Researcher: Which surface of the target, acylphosphatase, does this nanobody cover? Here are the sequences.

Target: MRHFDIQVYGRVQGVGFRFAARKEARKLGLRGWVSNEMDGSVRAAVEGPEDRCYAFIRWCRQGPGYSWVERIEIGEASCRGLGVFSIR

Starting nanobody: QVQLVESGGGLVQAGGSLRLSCAASGILDSDDRMAWYRQDPGKQRALVARIVLRDLIGYDDSVKGRFTISRDNAKNTVHLQMNSLKPEDTAVYYCNARRLDTREDYWGQGTQVTVSS

The predicted pose of the binder on its target:
Amino acid sequence: MRHFDIQVYGRVQGVGFRFAARKEARKLGLRGWVSNEMDGSVRAAVEGPEDRCYAFIRWCRQGPGYSWVERIEIGEASCRGLGVFSIR
Amino acid sequence: QVQLVESGGGLVQAGGSLRLSCAASGILDSDDRMAWYRQDPGKQRALVARIVLRDLIGYDDSVKGRFTISRDNAKNTVHLQMNSLKPEDTAVYYCNARRLDTREDYWGQGTQVTVSS
Repeated sequence: MRHFDIQVYGRVQGVGFRFAARKEARKLGLRGWVSNEMDGSVRAAVEGPEDRCYAFIRWCRQGPGYSWVERIEIGEASCRGLGVFSIR
Repeated sequence: QVQLVESGGGLVQAGGSLRLSCAASGILDSDDRMAWYRQDPGKQRALVARIVLRDLIGYDDSVKGRFTISRDNAKNTVHLQMNSLKPEDTAVYYCNARRLDTREDYWGQGTQVTVSS
């Protein structure tokens, strides 16, 4: 079980990113959350099996639909017991 | 289909440096995981450093700040720069590659690193 903090920069708000992220994270069986940030970025936290977390991060880099991902920042931390993946 | 050959091991005094290299033959995606493991006698192989998704790097706490993993995708090669070596770094080091899509693991034959006091 791993925990990753993810921050996604680019044209990522107002393009359905959070809805798609919840769908993808739940498909992967990941716990956590996703949120729009005041600076225009999207921030997420995921907890789950290592390979499932990698798949989610890869998905974030490609970006869904009409998004345009310029840069992603990833940090690893101890698991915090996050709940069912939700939009905040 | 993927074969891994390690090189660069040897004997070095404490405080010294070594650079391990691992050449992969066969096809790996730039997103695929490549890693260095170490094995002490009688123990399971332990992760030292990994790189995955092109640039997502992780280190064991004992080597942070001293070791640097890097990957040359054009040459299908991964490196471990080992600085400020300590006697406890003495082990057999193995290169590992893992495909993200199939989770197939490939292992090199290992290279001995010995750090004398």

Modeller: It covers one face of a helix and the neighbouring strands. The target's Tyr54 and Ile57 offer a greasy patch among charged residues such as Glu50, Asp51, Arg58 and Arg61. Every structure here is computed, and each effect reflects a prediction model's score for the interface, with nothing measured. Numbering is sequential along each chain, without an antibody scheme.

Researcher: What does changing the binder's arginine 54 to proline do?

Modeller: It is predicted to diminish binding sharply. This CDR2 arginine sits near the target's Arg61, so removing it could ease repulsion, yet no reliable pose emerges. Proline may distort the loop.

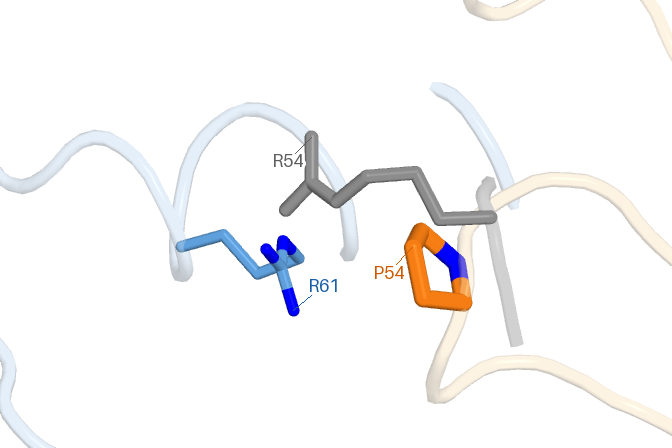
Arginine 54 to proline near the target's Arg61, with the old side chain gray, the new one orange and target residues blue. The close-ups each come from a single predicted structure, whose polar contacts are dashed; the text counts only contacts that most of the models share.

Researcher: And binder leucine 53 to isoleucine?

Modeller: That variant is inferior by the score. Leu53, in CDR2, rests on the target's Tyr54 and Ile57, and its backbone hydrogen-bonds to Arg61. With isoleucine the pose is uncertain, perhaps because branching next to the backbone fits poorly.

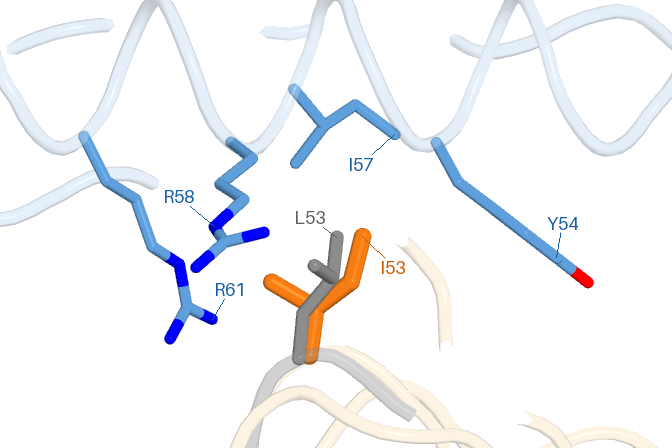
Leucine 53 to isoleucine, with the target's Tyr54, Ile57, Arg58 and Arg61.

Researcher: What about leucine 53 to alanine?

Modeller: Affinity is expected to fall steeply, and the model cannot place the binder confidently. A methyl group is probably too small to cover the target's Tyr54 and Ile57.

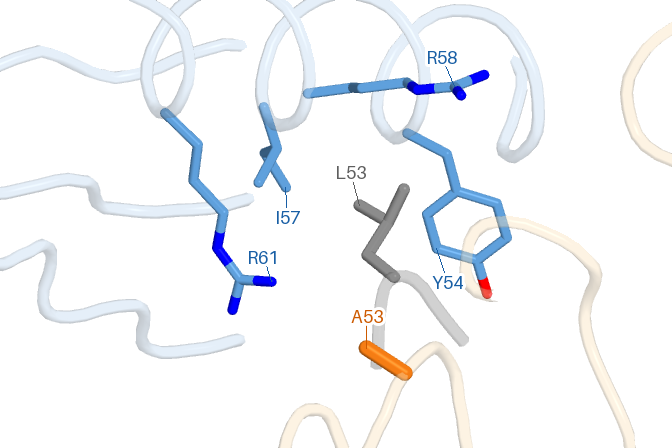
Leucine 53 to alanine, overlaid on the baseline pose beside the target's Tyr54, Ile57, Arg58 and Arg61.

Researcher: Suppose the binder takes arginine 33 to leucine together with leucine 53 to phenylalanine.

Modeller: The pair is predicted to boost binding and becomes the baseline. In CDR1, position 33 trades a salt bridge to the target's Glu50 for a glancing touch on Tyr54. Phe53 loses the backbone bond to Arg61 but extends its packing from Tyr54 and Ile57 to Arg58 and Ile74. Nearby, binder Asp31 switches its salt bridge from Arg58 to Arg61, and Asp55 loses its own. Broader nonpolar contact may explain the gain, though neither change can claim it alone.

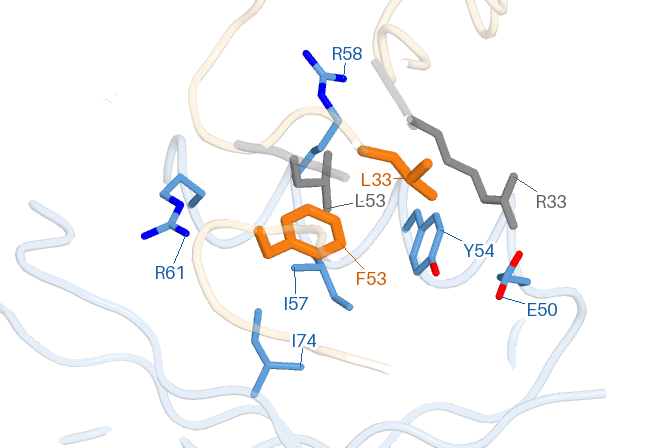
Arginine 33 to leucine and leucine 53 to phenylalanine, with the target's Glu50, Tyr54, Ile57, Arg58 and Ile74.

Researcher: How does binder valine 52 to proline fare?

Modeller: By the score, it is far inferior. Val52 lies against the target's Tyr54, and proline leaves no dependable pose, possibly by bending CDR2 just before Phe53.

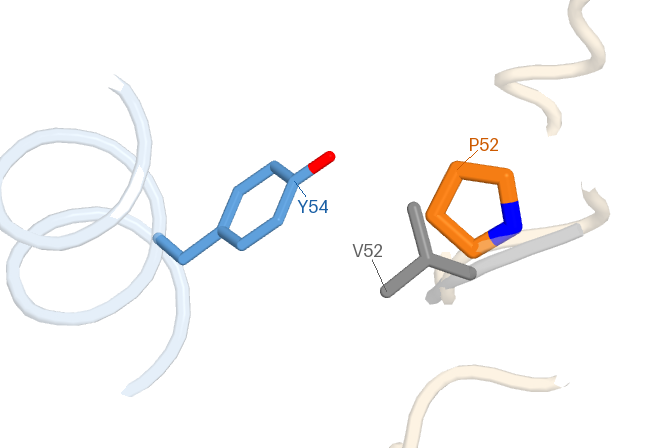
Valine 52 to proline, overlaid on the baseline pose beside the target's Tyr54.

Researcher: And leucine 56 to glycine with leucine 100 to isoleucine in the binder?

Modeller: Together they are expected to reduce affinity greatly. Leu56 in CDR2 contacts the target's Phe4 and Ile74, while Leu100 in CDR3 leans on Arg58. The variant's placement is unresolved. Glycine could loosen its loop, or isoleucine could fit badly.

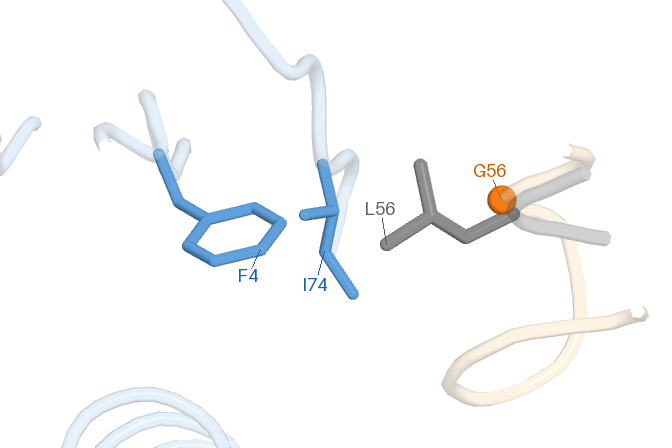
Leucine 56 to glycine, overlaid on the baseline pose near the target's Phe4 and Ile74.

Researcher: What follows from binder aspartate 31 to glutamate plus leucine 100 to proline?

Modeller: Predicted binding diminishes heavily, with no trustworthy pose. Asp31 pairs with the target's Arg61, and Leu100 meets Arg58. Glutamate keeps the charge but lengthens the reach, while proline constrains CDR3, so either could be responsible.

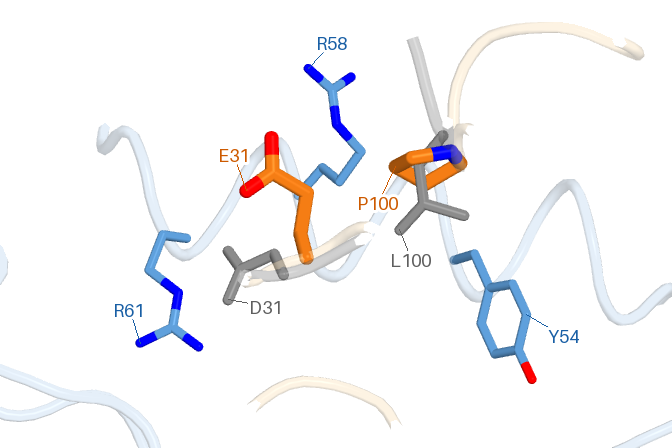
Aspartate 31 to glutamate and leucine 100 to proline, overlaid on the baseline pose near the target's Tyr54, Arg58 and Arg61.

Researcher: What about the binder's arginine 50 to proline and leucine 56 to proline?

Modeller: This variant scores as greatly inferior and has no settled pose. Arg50, though close to the target's positive Arg2, forms a salt bridge with Glu76, and Leu56 covers Phe4 and Ile74. Two prolines remove those side chains and may also deform CDR2.

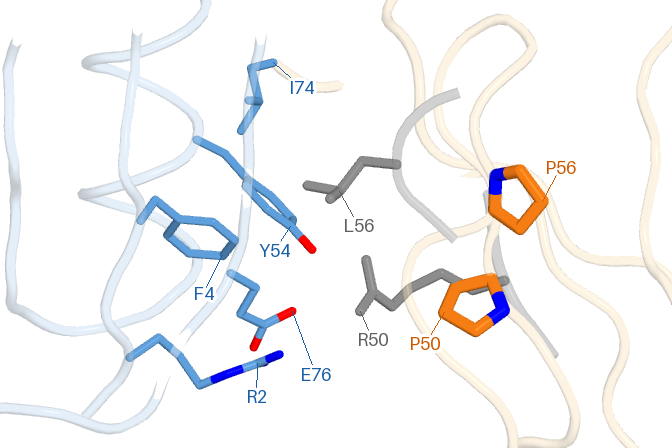
Arginine 50 to proline and leucine 56 to proline, overlaid on the baseline pose near the target's Arg2, Phe4, Ile74 and Glu76.

Researcher: And binder phenylalanine 53 to tyrosine?

Modeller: It is predicted to diminish binding severely. Phe53 nestles among the target's Tyr54, Ile57, Arg58 and Ile74, whereas tyrosine yields no convincing complex. Its hydroxyl may lack room or a hydrogen-bond partner there.

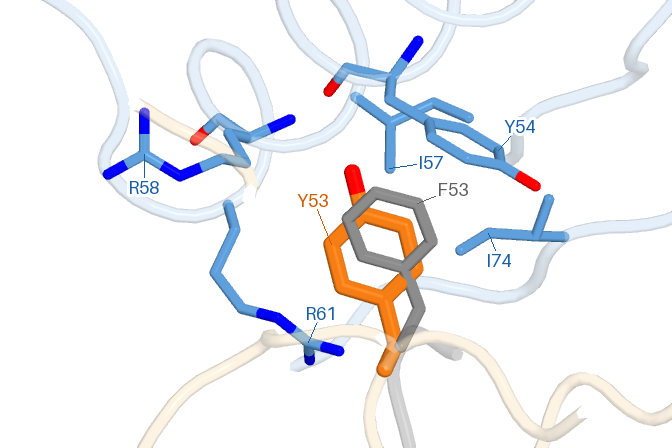
Phenylalanine 53 to tyrosine, overlaid on the baseline pose among the target's Tyr54, Ile57, Arg58 and Ile74.

Researcher: How about phenylalanine 53 to leucine with binder arginine 103 to serine?

Modeller: Expected affinity is essentially unchanged, so the baseline stays. Leu53 loses the target's Ile74 but regains the backbone bond to Arg61. In CDR3, Ser103 replaces a salt bridge to Asp51 with a hydrogen bond and removes a positive charge near the target's Arg52. These trades may cancel, and they leave phenylalanine's advantage over leucine unproven.

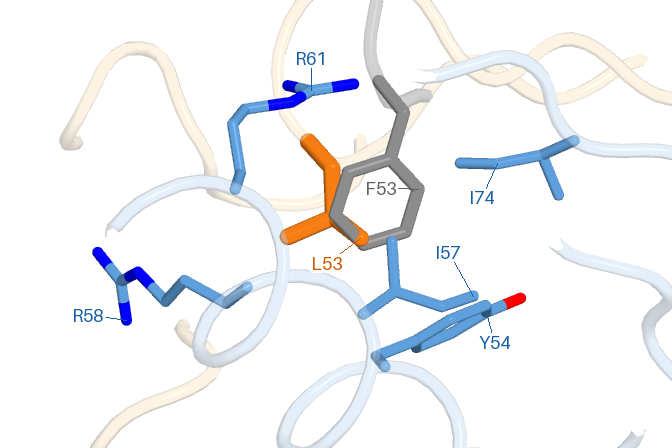
Phenylalanine 53 to leucine, with the target's Tyr54, Ile57, Arg58, Arg61 and Ile74.

Researcher: What happens with the binder's leucine 56 to alanine and isoleucine 57 to arginine?

Modeller: They are expected to enhance affinity, and both join the baseline. The pose shifts, and Ala56 sits on the target's Ile72, where Leu56 had touched Phe4 and Ile74. Binder position 57, previously without a lasting contact, now makes backbone-to-backbone hydrogen bonds with Ile72 and Ile74. Binder Asp31 returns to Arg58, Phe53 exchanges Ile74 for Arg61, and Val52 leaves Tyr54. A smaller residue at 56 might let CDR2 pair with the target's strand, but the two changes cannot be separated.

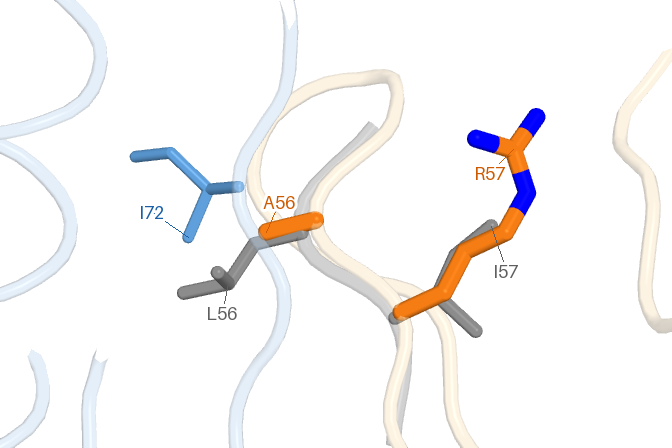
Leucine 56 to alanine and isoleucine 57 to arginine beside the target's Ile72, with the old binder overlaid on the new pose.

Researcher: And binder leucine 33 to threonine with aspartate 55 to alanine?

Modeller: The score makes that much inferior, and the pose is unreliable. Leu33 only brushes the target's Tyr54, while Asp55 in CDR2 forms a salt bridge with Arg61. Losing that charge is a plausible cause, although threonine may contribute.

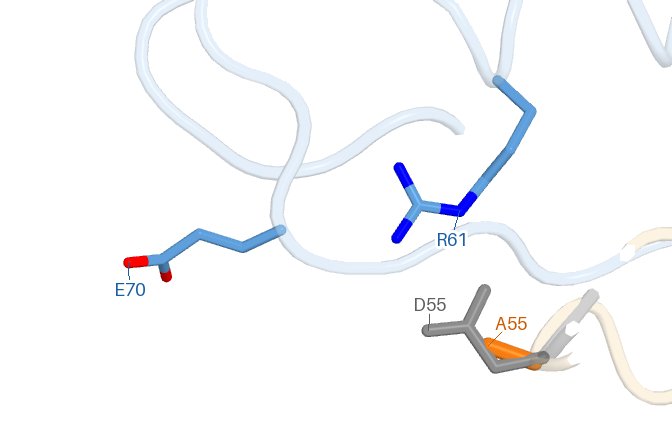
Aspartate 55 to alanine, overlaid on the baseline pose near the target's Arg61 and Glu70.

Researcher: What of binder arginine 50 to tryptophan alongside phenylalanine 53 to tyrosine?

Modeller: These are expected to reduce affinity drastically, leaving no clear pose. Arg50 now hydrogen-bonds to the target's Tyr54, touches Ile74 and pairs with Glu76, a charge match tryptophan cannot offer. Tyrosine at 53 already fares badly alone in the previous baseline, so tryptophan's share is unknown.

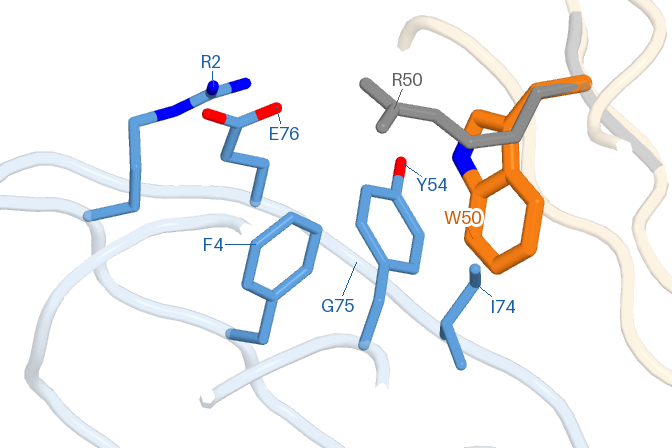
Arginine 50 to tryptophan, overlaid on the baseline pose near the target's Arg2, Tyr54, Ile74 and Glu76.

Researcher: How do binder aspartate 31 to tryptophan and aspartate 55 to glutamine compare?

Modeller: They are predicted to diminish binding by a wide margin. The aspartates pair with the target's Arg58 and Arg61, respectively. With both neutralized, the model finds no assured placement, which suggests these arginines favor acidic partners, though tryptophan's bulk could also matter.

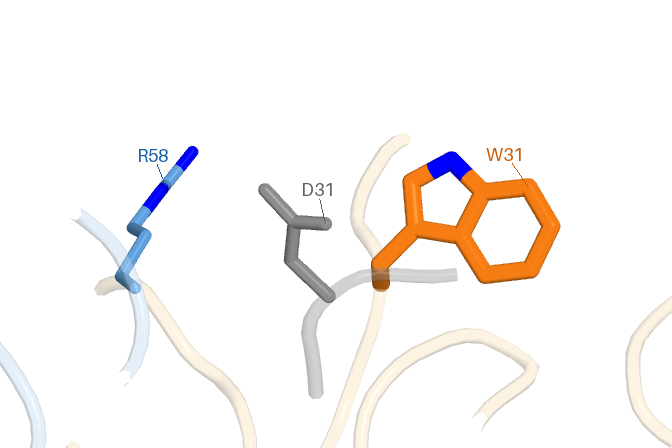
Aspartate 31 to tryptophan, overlaid on the baseline pose beside the target's Arg58.

Researcher: And binder leucine 100 to methionine?

Modeller: It is superior by the score and becomes the baseline. Leu100 lies on the target's Tyr54 in this pose, as does Met100, and binder Leu33 now settles against that ring too. The flexible, unbranched methionine may allow a snugger fit.

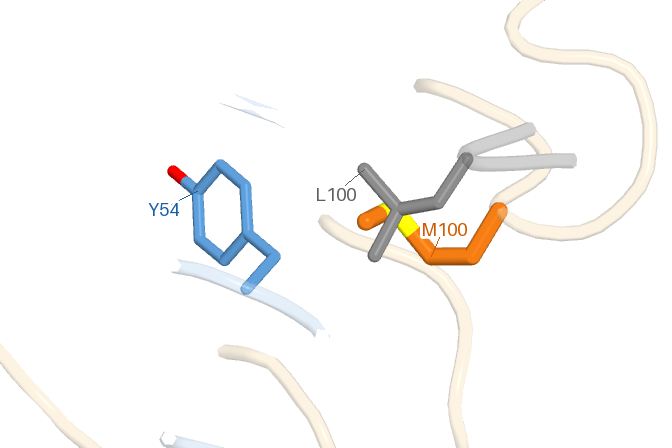
Leucine 100 to methionine beside the target's Tyr54.

Researcher: What about the binder's arginine 57 to valine with arginine 98 to tyrosine?

Modeller: A large reduction in affinity is expected, with no credible pose. Arg98 in CDR3 forms a salt bridge with the target's Glu50, which tyrosine cannot keep. Arg57 binds Ile72 and Ile74 through its backbone, so the contacts do not explain any cost from valine.

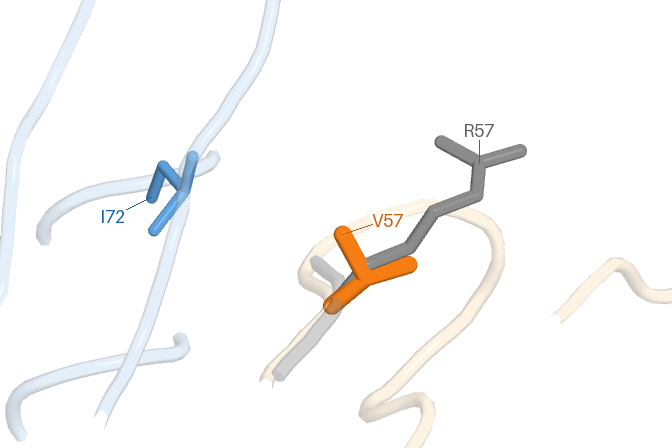
Arginine 57 to valine beside the target's Ile72.

Researcher: Which design is best overall?

Modeller: The baseline carrying Leu33, Phe53, Ala56, Arg57 and Met100. It is far superior to the start by the score, and its interface is predicted with confidence.

Its sequence is: QVQLVESGGGLVQAGGSLRLSCAASGILDSDDLMAWYRQDPGKQRALVARIVFRDARGYDDSVKGRFTISRDNAKNTVHLQMNSLKPEDTAVYYCNARRMDTREDYWGQGTQVTVSS

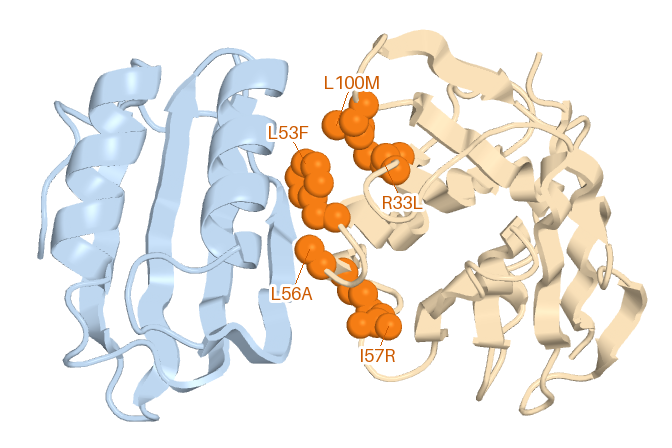
The whole final complex, with the target pale blue, the binder pale orange and side chains differing from the start as orange spheres.

Researcher: What does this target want from a binder?

Modeller: The predictions favor nonpolar cover for the target's Tyr54 and Ile57: phenylalanine or leucine at binder position 53, with Leu33 and Met100 on the tyrosine ring. They also favor CDR2 backbone pairing with the target's Ile72 and Ile74, seen with Ala56 and Arg57 together.

Around that core, the preferred design matches charges. Binder Asp31 and Asp55 meet Arg58 and Arg61, while binder Arg50, Arg98 and Arg103 meet Glu76, Glu50 and Asp51, though serine may serve at 103. The predictions argue against prolines in CDR2 and against alanine, isoleucine or tyrosine at 53. They also discourage removing the aspartates, Arg50 or Arg98, although that evidence comes only from paired changes.